Editing an antibody Fv against a Kineococcus ester cyclase

The target is an ester cyclase from Kineococcus: MSTNQVSTPHQVSTLLQRFALDPWNTGDLDGLDETTGEGYVLRGEPGQGDGTLQDLKDTIATYRSAFPDLTMTVEETIAQDERLAYRWTMRGTHRGDFEGIAPTGRAVTFRGITIVHLCDGEVVEDRYESSSPSTQQQLTGS

The starting antibody Fv is: VH: QVQLVQSGAEVKKPGSSVKVSCKASGGGFGNKLFSWVRQAPGQGLEWMGSINYRFGVVNYAQKFQGRVTITADESTSTAYMELSSLRSEDTAVYYCARGKNPFFGHWGQGTLVTVSS VL: DIQMTQSPSSVSASVGDRVTITCRASQGIIINLNWYQQKPGKAPKLLIYAASIRYSGVPSRFSGSGSGTDFTLTISSLQPEDFATYYCQQFITGRTFGQGTKVEIK

Predicted complex (target, then binder):
Amino acid sequence: MSTNQVSTPHQVSTLLQRFALDPWNTGDLDGLDETTGEGYVLRGEPGQGDGTLQDLKDTIATYRSAFPDLTMTVEETIAQDERLAYRWTMRGTHRGDFEGIAPTGRAVTFRGITIVHLCDGEVVEDRYESSSPSTQQQLTGS
Amino acid sequence: QVQLVQSGAEVKKPGSSVKVSCKASGGGFGNKLFSWVRQAPGQGLEWMGSINYRFGVVNYAQKFQGRVTITADESTSTAYMELSSLRSEDTAVYYCARGKNPFFGHWGQGTLVTVSS
Amino acid sequence: DIQMTQSPSSVSASVGDRVTITCRASQGIIINLNWYQQKPGKAPKLLIYAASIRYSGVPSRFSGSGSGTDFTLTISSLQPEDFATYYCQQFITGRTFGQGTKVEIK
């Protein structure tokens, strides 16, 4: 019953659609419930502590509320054993409040790599790295 | 997990000022917004302003611009709201609220400020 | 300023009833709308954010819908603990609450 790996290209594609693309691109957060397992952890920056599935939902809603046209594109994927890594780009336009910054009309672009760990085909750990300027830096020029 | 604890009730005279504090614990103070919302007796909710102190962003509702000052102290995880030139219609319960976004998912217990002669 | 108008101002209802509350914005706010529940003497509680997303711990009988200027909160089968005042709140620029809708026992 238990598996420690992603088995097929179809399984990878289905997972990415429901875990990443649908939540970020359409706001359908049910995909997160469908694809995450017991004990899901969103890994935080050092010193910030870890987040829950609700924290991920809140983050997606925060970004989609500020950037209603936000679109994630998956540029490439690598899957091995119990890990799936995907490199992504997100683009949007600042049309709603972001953390106190009123809409500026500025375009934003974020790039990163996310690595998820799977247990029985479900995401249980979520970590990403990005070199893009912070959202506030892109919106304020600072 | 996040807890917001506000300073105690106050009785003030017209023309004076009040400063209400809101201390966050459990979730850290970070780059999240603190917001202040008040409610006069029998009335609805009224947003006063918000602060993201990490980036120096403070927004005030137009009605309170010039009378309200919202500040925060990152080292103590505490936000403050000061309202000046108090009038009897400023009698209200003053709430602080916090979330990752302008969602008010966590609320303080409220601080009753009574303005009377 | 973006004004938020709720309808009705109050509703009398019985346990088990379906209750619908509407909120209209004076200009387009996309999906940047929250719903709160408040009981007497208590701080408000977030129910729905971003028009339709239930906050953690909120029962499934609460649902939100709408976009643009017209939004709806629905309680599918009213429970005794649901008698309260409900507020919508926009957050596209600044924050503005509706005037509230009181749900009371018939």

Every structure and every change in binding described here comes from prediction, not measurement.

The first step pairs H:L33K with L:I53L (H: and L: mark the heavy and light chains, target residues have no prefix, and each chain is numbered sequentially). H:L33, in CDR-H1, rests against target E99, and L:I53, in CDR-L2, against target L29. The variant comes out far behind in the prediction, so the starting design remains the current lead. The antibody can no longer be placed reliably on the target, leaving no contacts to explain the loss.

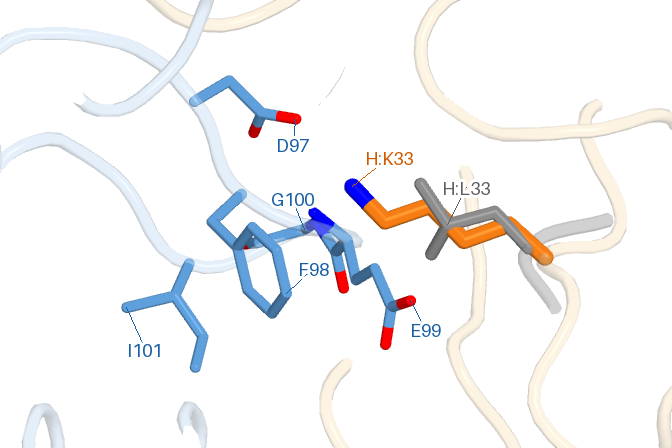
H:L33K, overlaid on the starting pose near D97 through I101, with the old side chain gray, the new one orange and target residues blue. Here and below, any dashes link polar atoms that lie close in one sampled model; the text follows the consensus of the predictions, so the two can differ.

Next come H:F55P and H:F103L. H:F55, in CDR-H2, lies against Q136, while H:F103, in CDR-H3, grazes D58. The pair is predicted to impair binding severely and is dropped. No trustworthy arrangement of the complex emerges. Losing the aromatic rings or constraining CDR-H2 with proline could be responsible.

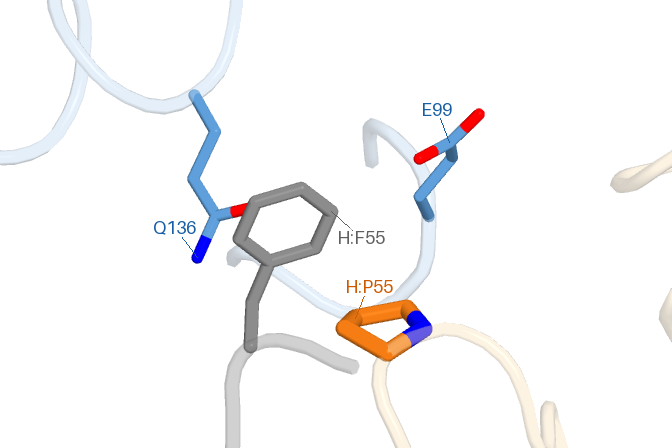
H:F55P beside target E99 and Q136.

The third step makes H:K100Q and H:G105R in CDR-H3. H:K100 lies against D55 and D58 on a target helix, forming a salt bridge with D55, and H:G105 has no steady contact. The calculation favors the variant, which becomes the current lead. H:Q100 meets D58 and hydrogen-bonds to T59, while H:R105 forms salt bridges with D55 and D58. The edits may be complementary, with arginine serving the acidic patch and glutamine the neighboring hydroxyl.

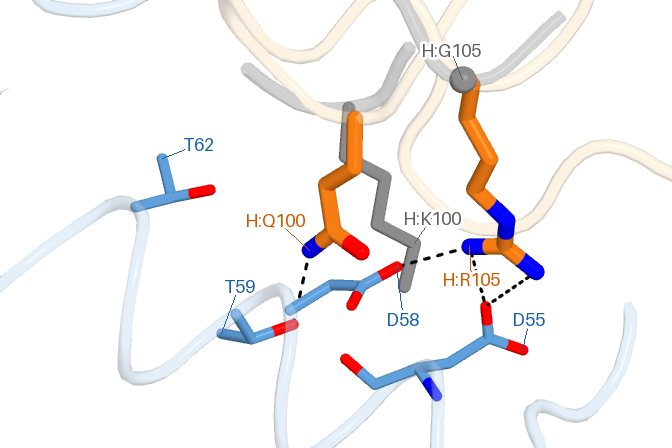
H:K100Q and H:G105R with target D55, D58, T59 and T62.

H:G30Y and L:T93K follow. H:G30, in CDR-H1, only brushes Q48, and L:T93, in CDR-L3, skims A102 and P103. This is a poorer predicted binder, and neither edit is kept. H:Y30 lies against E99 and hydrogen-bonds to it, but H:F29 loses its contact with Q48, and L:K93 finds no steady partner. Replacing a flexible glycine may disturb CDR-H1 by more than the new bond repays.

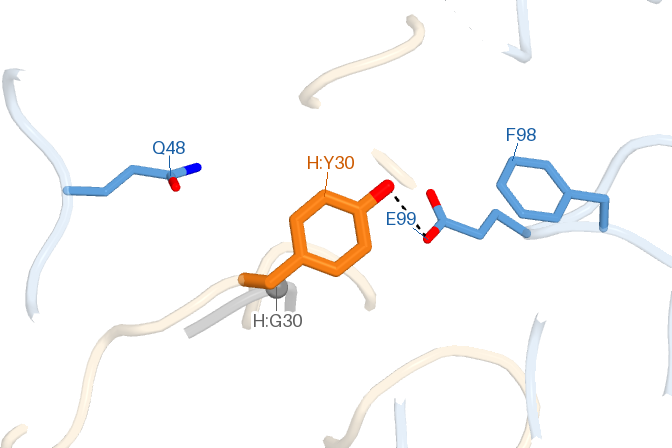
H:G30Y near target Q48, F98 and E99.

The fifth step combines H:V57S with L:I92Y. H:V57, in CDR-H2, covers G100, and L:I92, in CDR-L3, shares a backbone-to-backbone hydrogen bond with D97. The calculation strongly disfavors the pair, so the current lead stands. The variant's placement is too uncertain to interpret, although both original residues touch the same target loop, which may tolerate changes in size poorly.

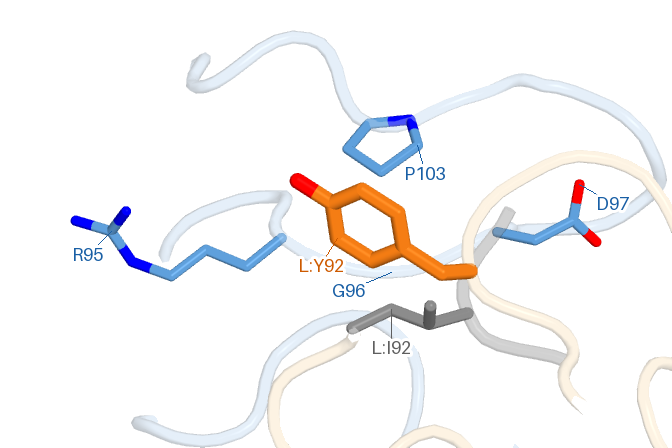
L:I92Y with target R95, G96, D97 and P103.

L:F91D then changes a CDR-L3 ring that rests on S65. Predicted binding is essentially unchanged, and the edit is not adopted. L:D91 gives up the S65 contact and only grazes D97. Since a small acid can stand in for it, the ring seems to contribute little in this design.

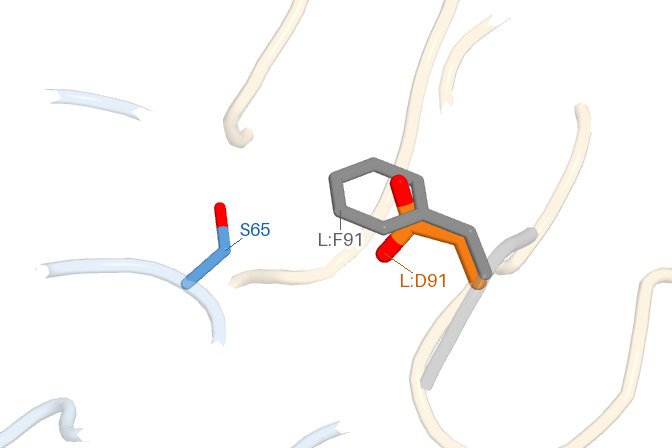
L:F91D beside target S65.

The seventh step brings H:F55N and L:I30Y. H:F55 contacts Q136, and L:I30, in CDR-L1, contacts P68. The variant comes out ahead in the prediction, and both edits carry forward. H:N55 hydrogen-bonds to the backbone of E99, and L:Y30 spans P68 and R95, although H:F29 loses touch with Q48. Tyrosine offers a broad face for proline and arginine to lie against, a plausible benefit, but neither edit is tested alone.

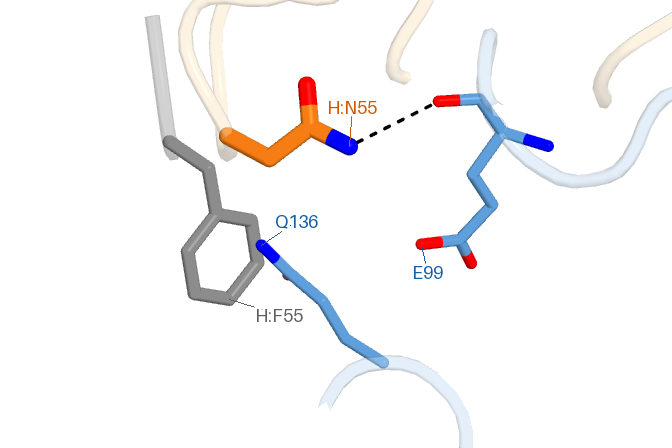
H:F55N with target E99 and Q136.

Back in CDR-H3, the next edits are H:F103K and H:R105Y. In the current lead, H:F103 sits on A61 and T62, and H:R105 pairs with D55 and D58. The combination is predicted to impair binding and is set aside. H:K103 forms a salt bridge with D58, but H:Y105 hardly reaches that residue, and H:Q100 and L:Y49 no longer press against it. Moving the positive charge apparently fails to make up for the lost ring and arginine contacts.

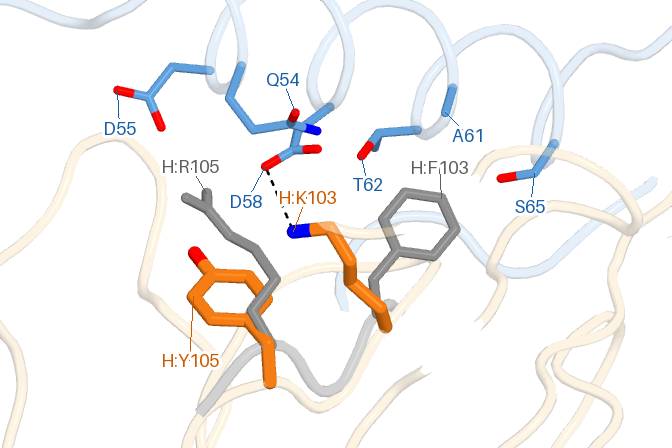
H:F103K and H:R105Y along target Q54, D55, D58, A61, T62 and S65.

The ninth step joins H:F29L to L:F91I. H:F29, in CDR-H1, nestles among L42, D50, G51 and D55, while L:F91 rests on S65. The result is a much poorer predicted binder and is discarded. No dependable structure is available to inspect. The earlier tolerance of L:F91D casts suspicion on the loss of H:F29, though a branched isoleucine in CDR-L3 could cause trouble of its own.

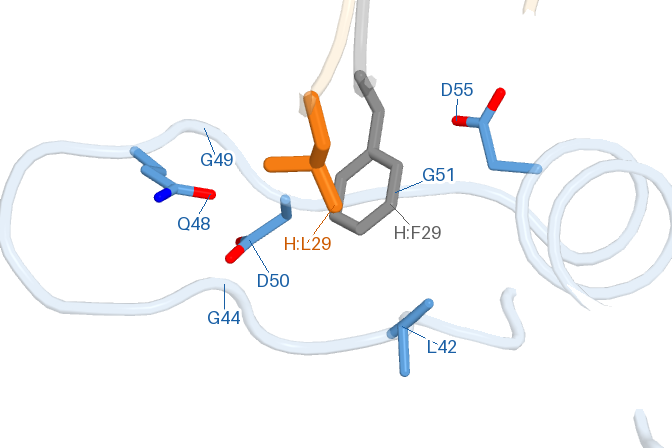
H:F29L among target L42, G44, Q48, G49, D50, G51 and D55.

H:K32N comes next, replacing a CDR-H1 lysine that just brushes E99. It is predicted to improve binding and joins the current lead. H:N32 itself has no steady target contact, but H:N52 gains a hydrogen bond to E99 and H:R105 settles against Q54, while L:Y49 loses its packing with D58. The benefit therefore looks indirect, perhaps because a shorter, neutral side chain lets nearby loops seat differently.

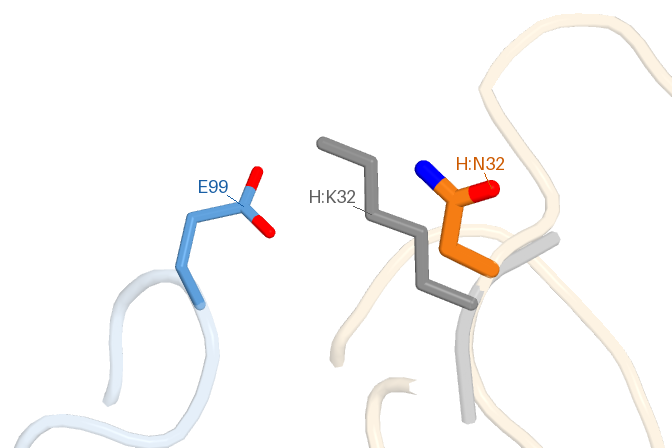
H:K32N near target E99.

The eleventh step makes H:N55F, returning to the starting residue, together with L:Y55P. H:N55 hydrogen-bonds to the backbone of E99, and L:Y55, in CDR-L2, leans on Q54. The pair is favored by the calculation, and both edits stay. H:F55 lies against E99 and Q136, while L:P55 scarcely reaches Q54. Elsewhere, H:F103 gains contact with D58, and H:R105 loses its salt bridge to D55. The ring's wider reach may help, which would suggest that the seventh step owes more to L:I30Y than to asparagine, though the proline could also contribute here.

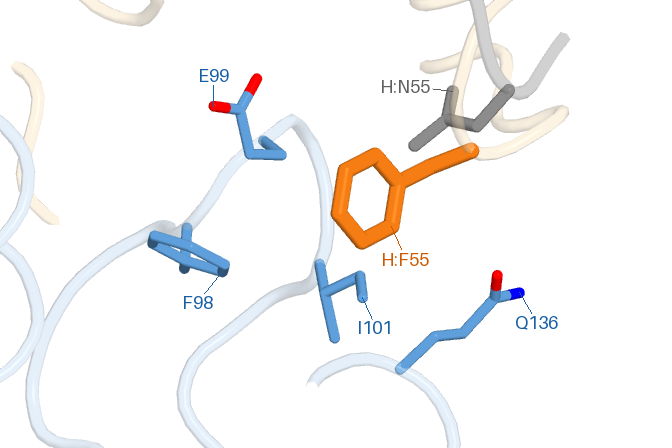
H:N55F with target F98, E99, I101 and Q136.

H:R54M then alters a CDR-H2 arginine in marginal contact with E45. The variant comes out about level in the prediction, so arginine stays. H:M54 has no steady partner, and L:T93 gains contact with P103. Opposite charges that hardly meet probably offer little to lose.

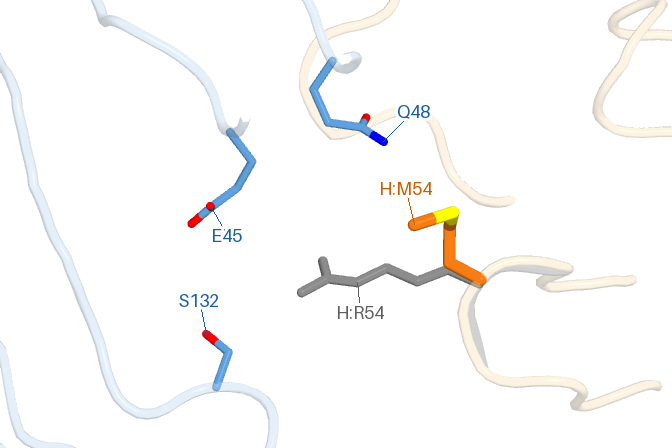
H:R54M near target E45, Q48 and S132.

The thirteenth step, L:F91W, enlarges the ring that lies on S65. It is disfavored by the calculation and left out. L:W91 still lies on S65, so the contacts do not explain the difference. Given that aspartate is tolerated here, tryptophan may simply be too bulky.

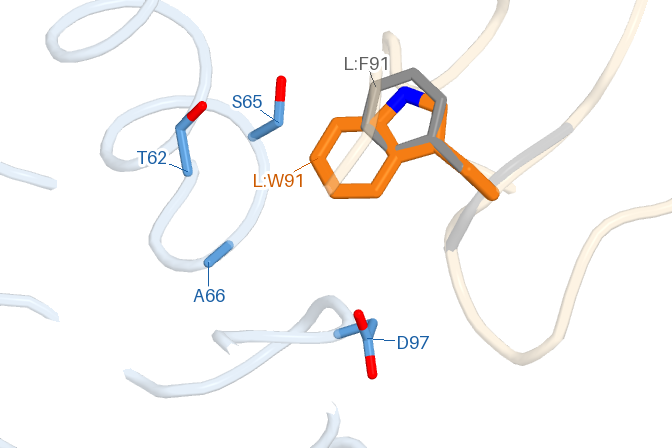
L:F91W with target T62, S65, A66 and D97.

H:P102F follows, replacing a CDR-H3 proline that touches T62. The variant is a better predicted binder and becomes the current lead. H:F102 lies across D97 and E99. Around it, H:N32 gains a hydrogen bond to E99, H:L33 meets E99 and H:N101 takes up contact with T62, while H:F29 loses G44 and H:N101 loses its hydrogen bond to D97. The ring, or the backbone freedom gained by removing proline, seems to help the heavy chain close around E99.

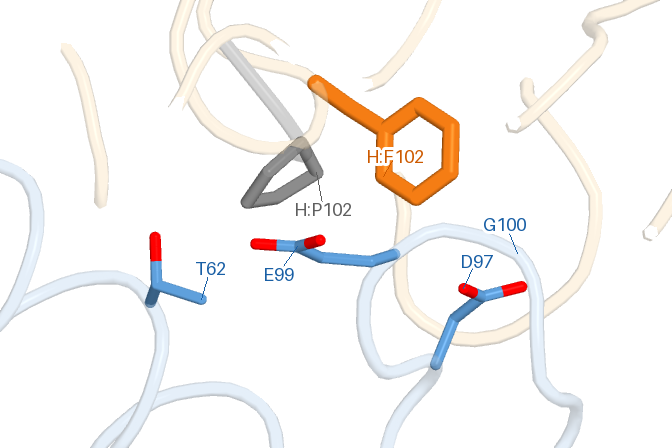
H:P102F with target T62, D97, E99 and G100.

The fifteenth step pairs L:Y49W with L:T93L. The framework residue L:Y49 hydrogen-bonds to Q54 and D58 and rests against D58 and A61, whereas L:T93 only skims P103. The variant falls far behind in the prediction, and the current lead holds. L:W49 touches K57, D58 and A61 but lacks the tyrosine's hydrogen bonds, and L:L93 remains peripheral. H:F102 shifts from E99 to G100, and H:N101 gains a hydrogen bond to the backbone of D97. Losing the tyrosine hydroxyl is a likely cost, although this step does not isolate it.

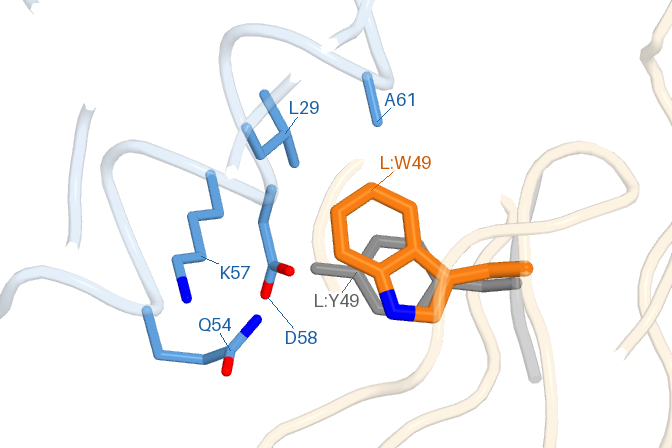
L:Y49W with target L29, Q54, K57, D58 and A61.

H:F55Y and H:N101Y are then made together. H:F55 contacts F98, E99, I101 and Q136, with its backbone hydrogen-bonded to Q136. H:N101, in CDR-H3, touches T62 and E99 and hydrogen-bonds to the backbone of E99. The calculation disfavors the pair, and neither is kept. H:Y55 retains only E99, while H:Y101 touches T62 and D97 and bonds to the backbone of D97. H:N32 and H:L33 lose their contacts with E99, and H:N52 loses its bond to that residue's backbone. The larger side chains probably unsettle the arrangement around E99.

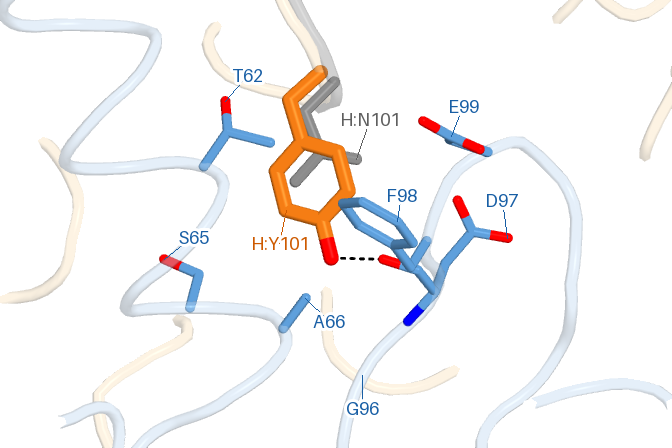
H:N101Y with target T62, S65, A66 and G96 through E99.

The best design overall is the one from the fourteenth step, a far better predicted binder than the start, with a confidently modelled interface. It carries H:K32N, H:K100Q, H:P102F, H:G105R, L:I30Y and L:Y55P.

Its sequence is: VH: QVQLVQSGAEVKKPGSSVKVSCKASGGGFGNNLFSWVRQAPGQGLEWMGSINYRFGVVNYAQKFQGRVTITADESTSTAYMELSSLRSEDTAVYYCARGQNFFFRHWGQGTLVTVSS VL: DIQMTQSPSSVSASVGDRVTITCRASQGIYINLNWYQQKPGKAPKLLIYAASIRPSGVPSRFSGSGSGTDFTLTISSLQPEDFATYYCQQFITGRTFGQGTKVEIK

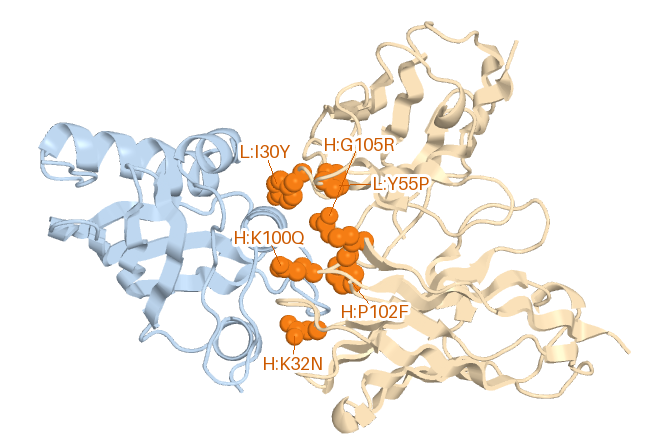
The whole final complex, with the target pale blue, the binder pale orange and side chains that differ from the start as orange spheres.

The predictions favor a binder that holds both the target's helical stretch from Q54 to S65 and its loop from R95 to I101. Along the helix, they favor a positive charge at H:R105 for D58, a neutral amide at H:Q100 for T59, a ring at H:F103 over A61 and T62, and the hydrogen-bonding tyrosine L:Y49 for Q54 and D58. At the loop, they favor surrounding E99 with the small amides H:N32, H:N52 and H:N101 and the nonpolar H:L33, H:F55 and H:F102, while L:R95 and the backbone of L:I92 hold D97. Aromatic rings at H:F29, by L42 and G51, and at L:Y30, by P68 and R95, extend the interface.

Tryptophan in place of L:F91 is disfavored on its own. The other cautions rest on paired edits: the predictions argue against adding lysine or tyrosine around E99, removing the rings of H:F29 or H:F103, resizing H:V57 and L:I92, and trading the hydrogen bonds of L:Y49 for a larger ring.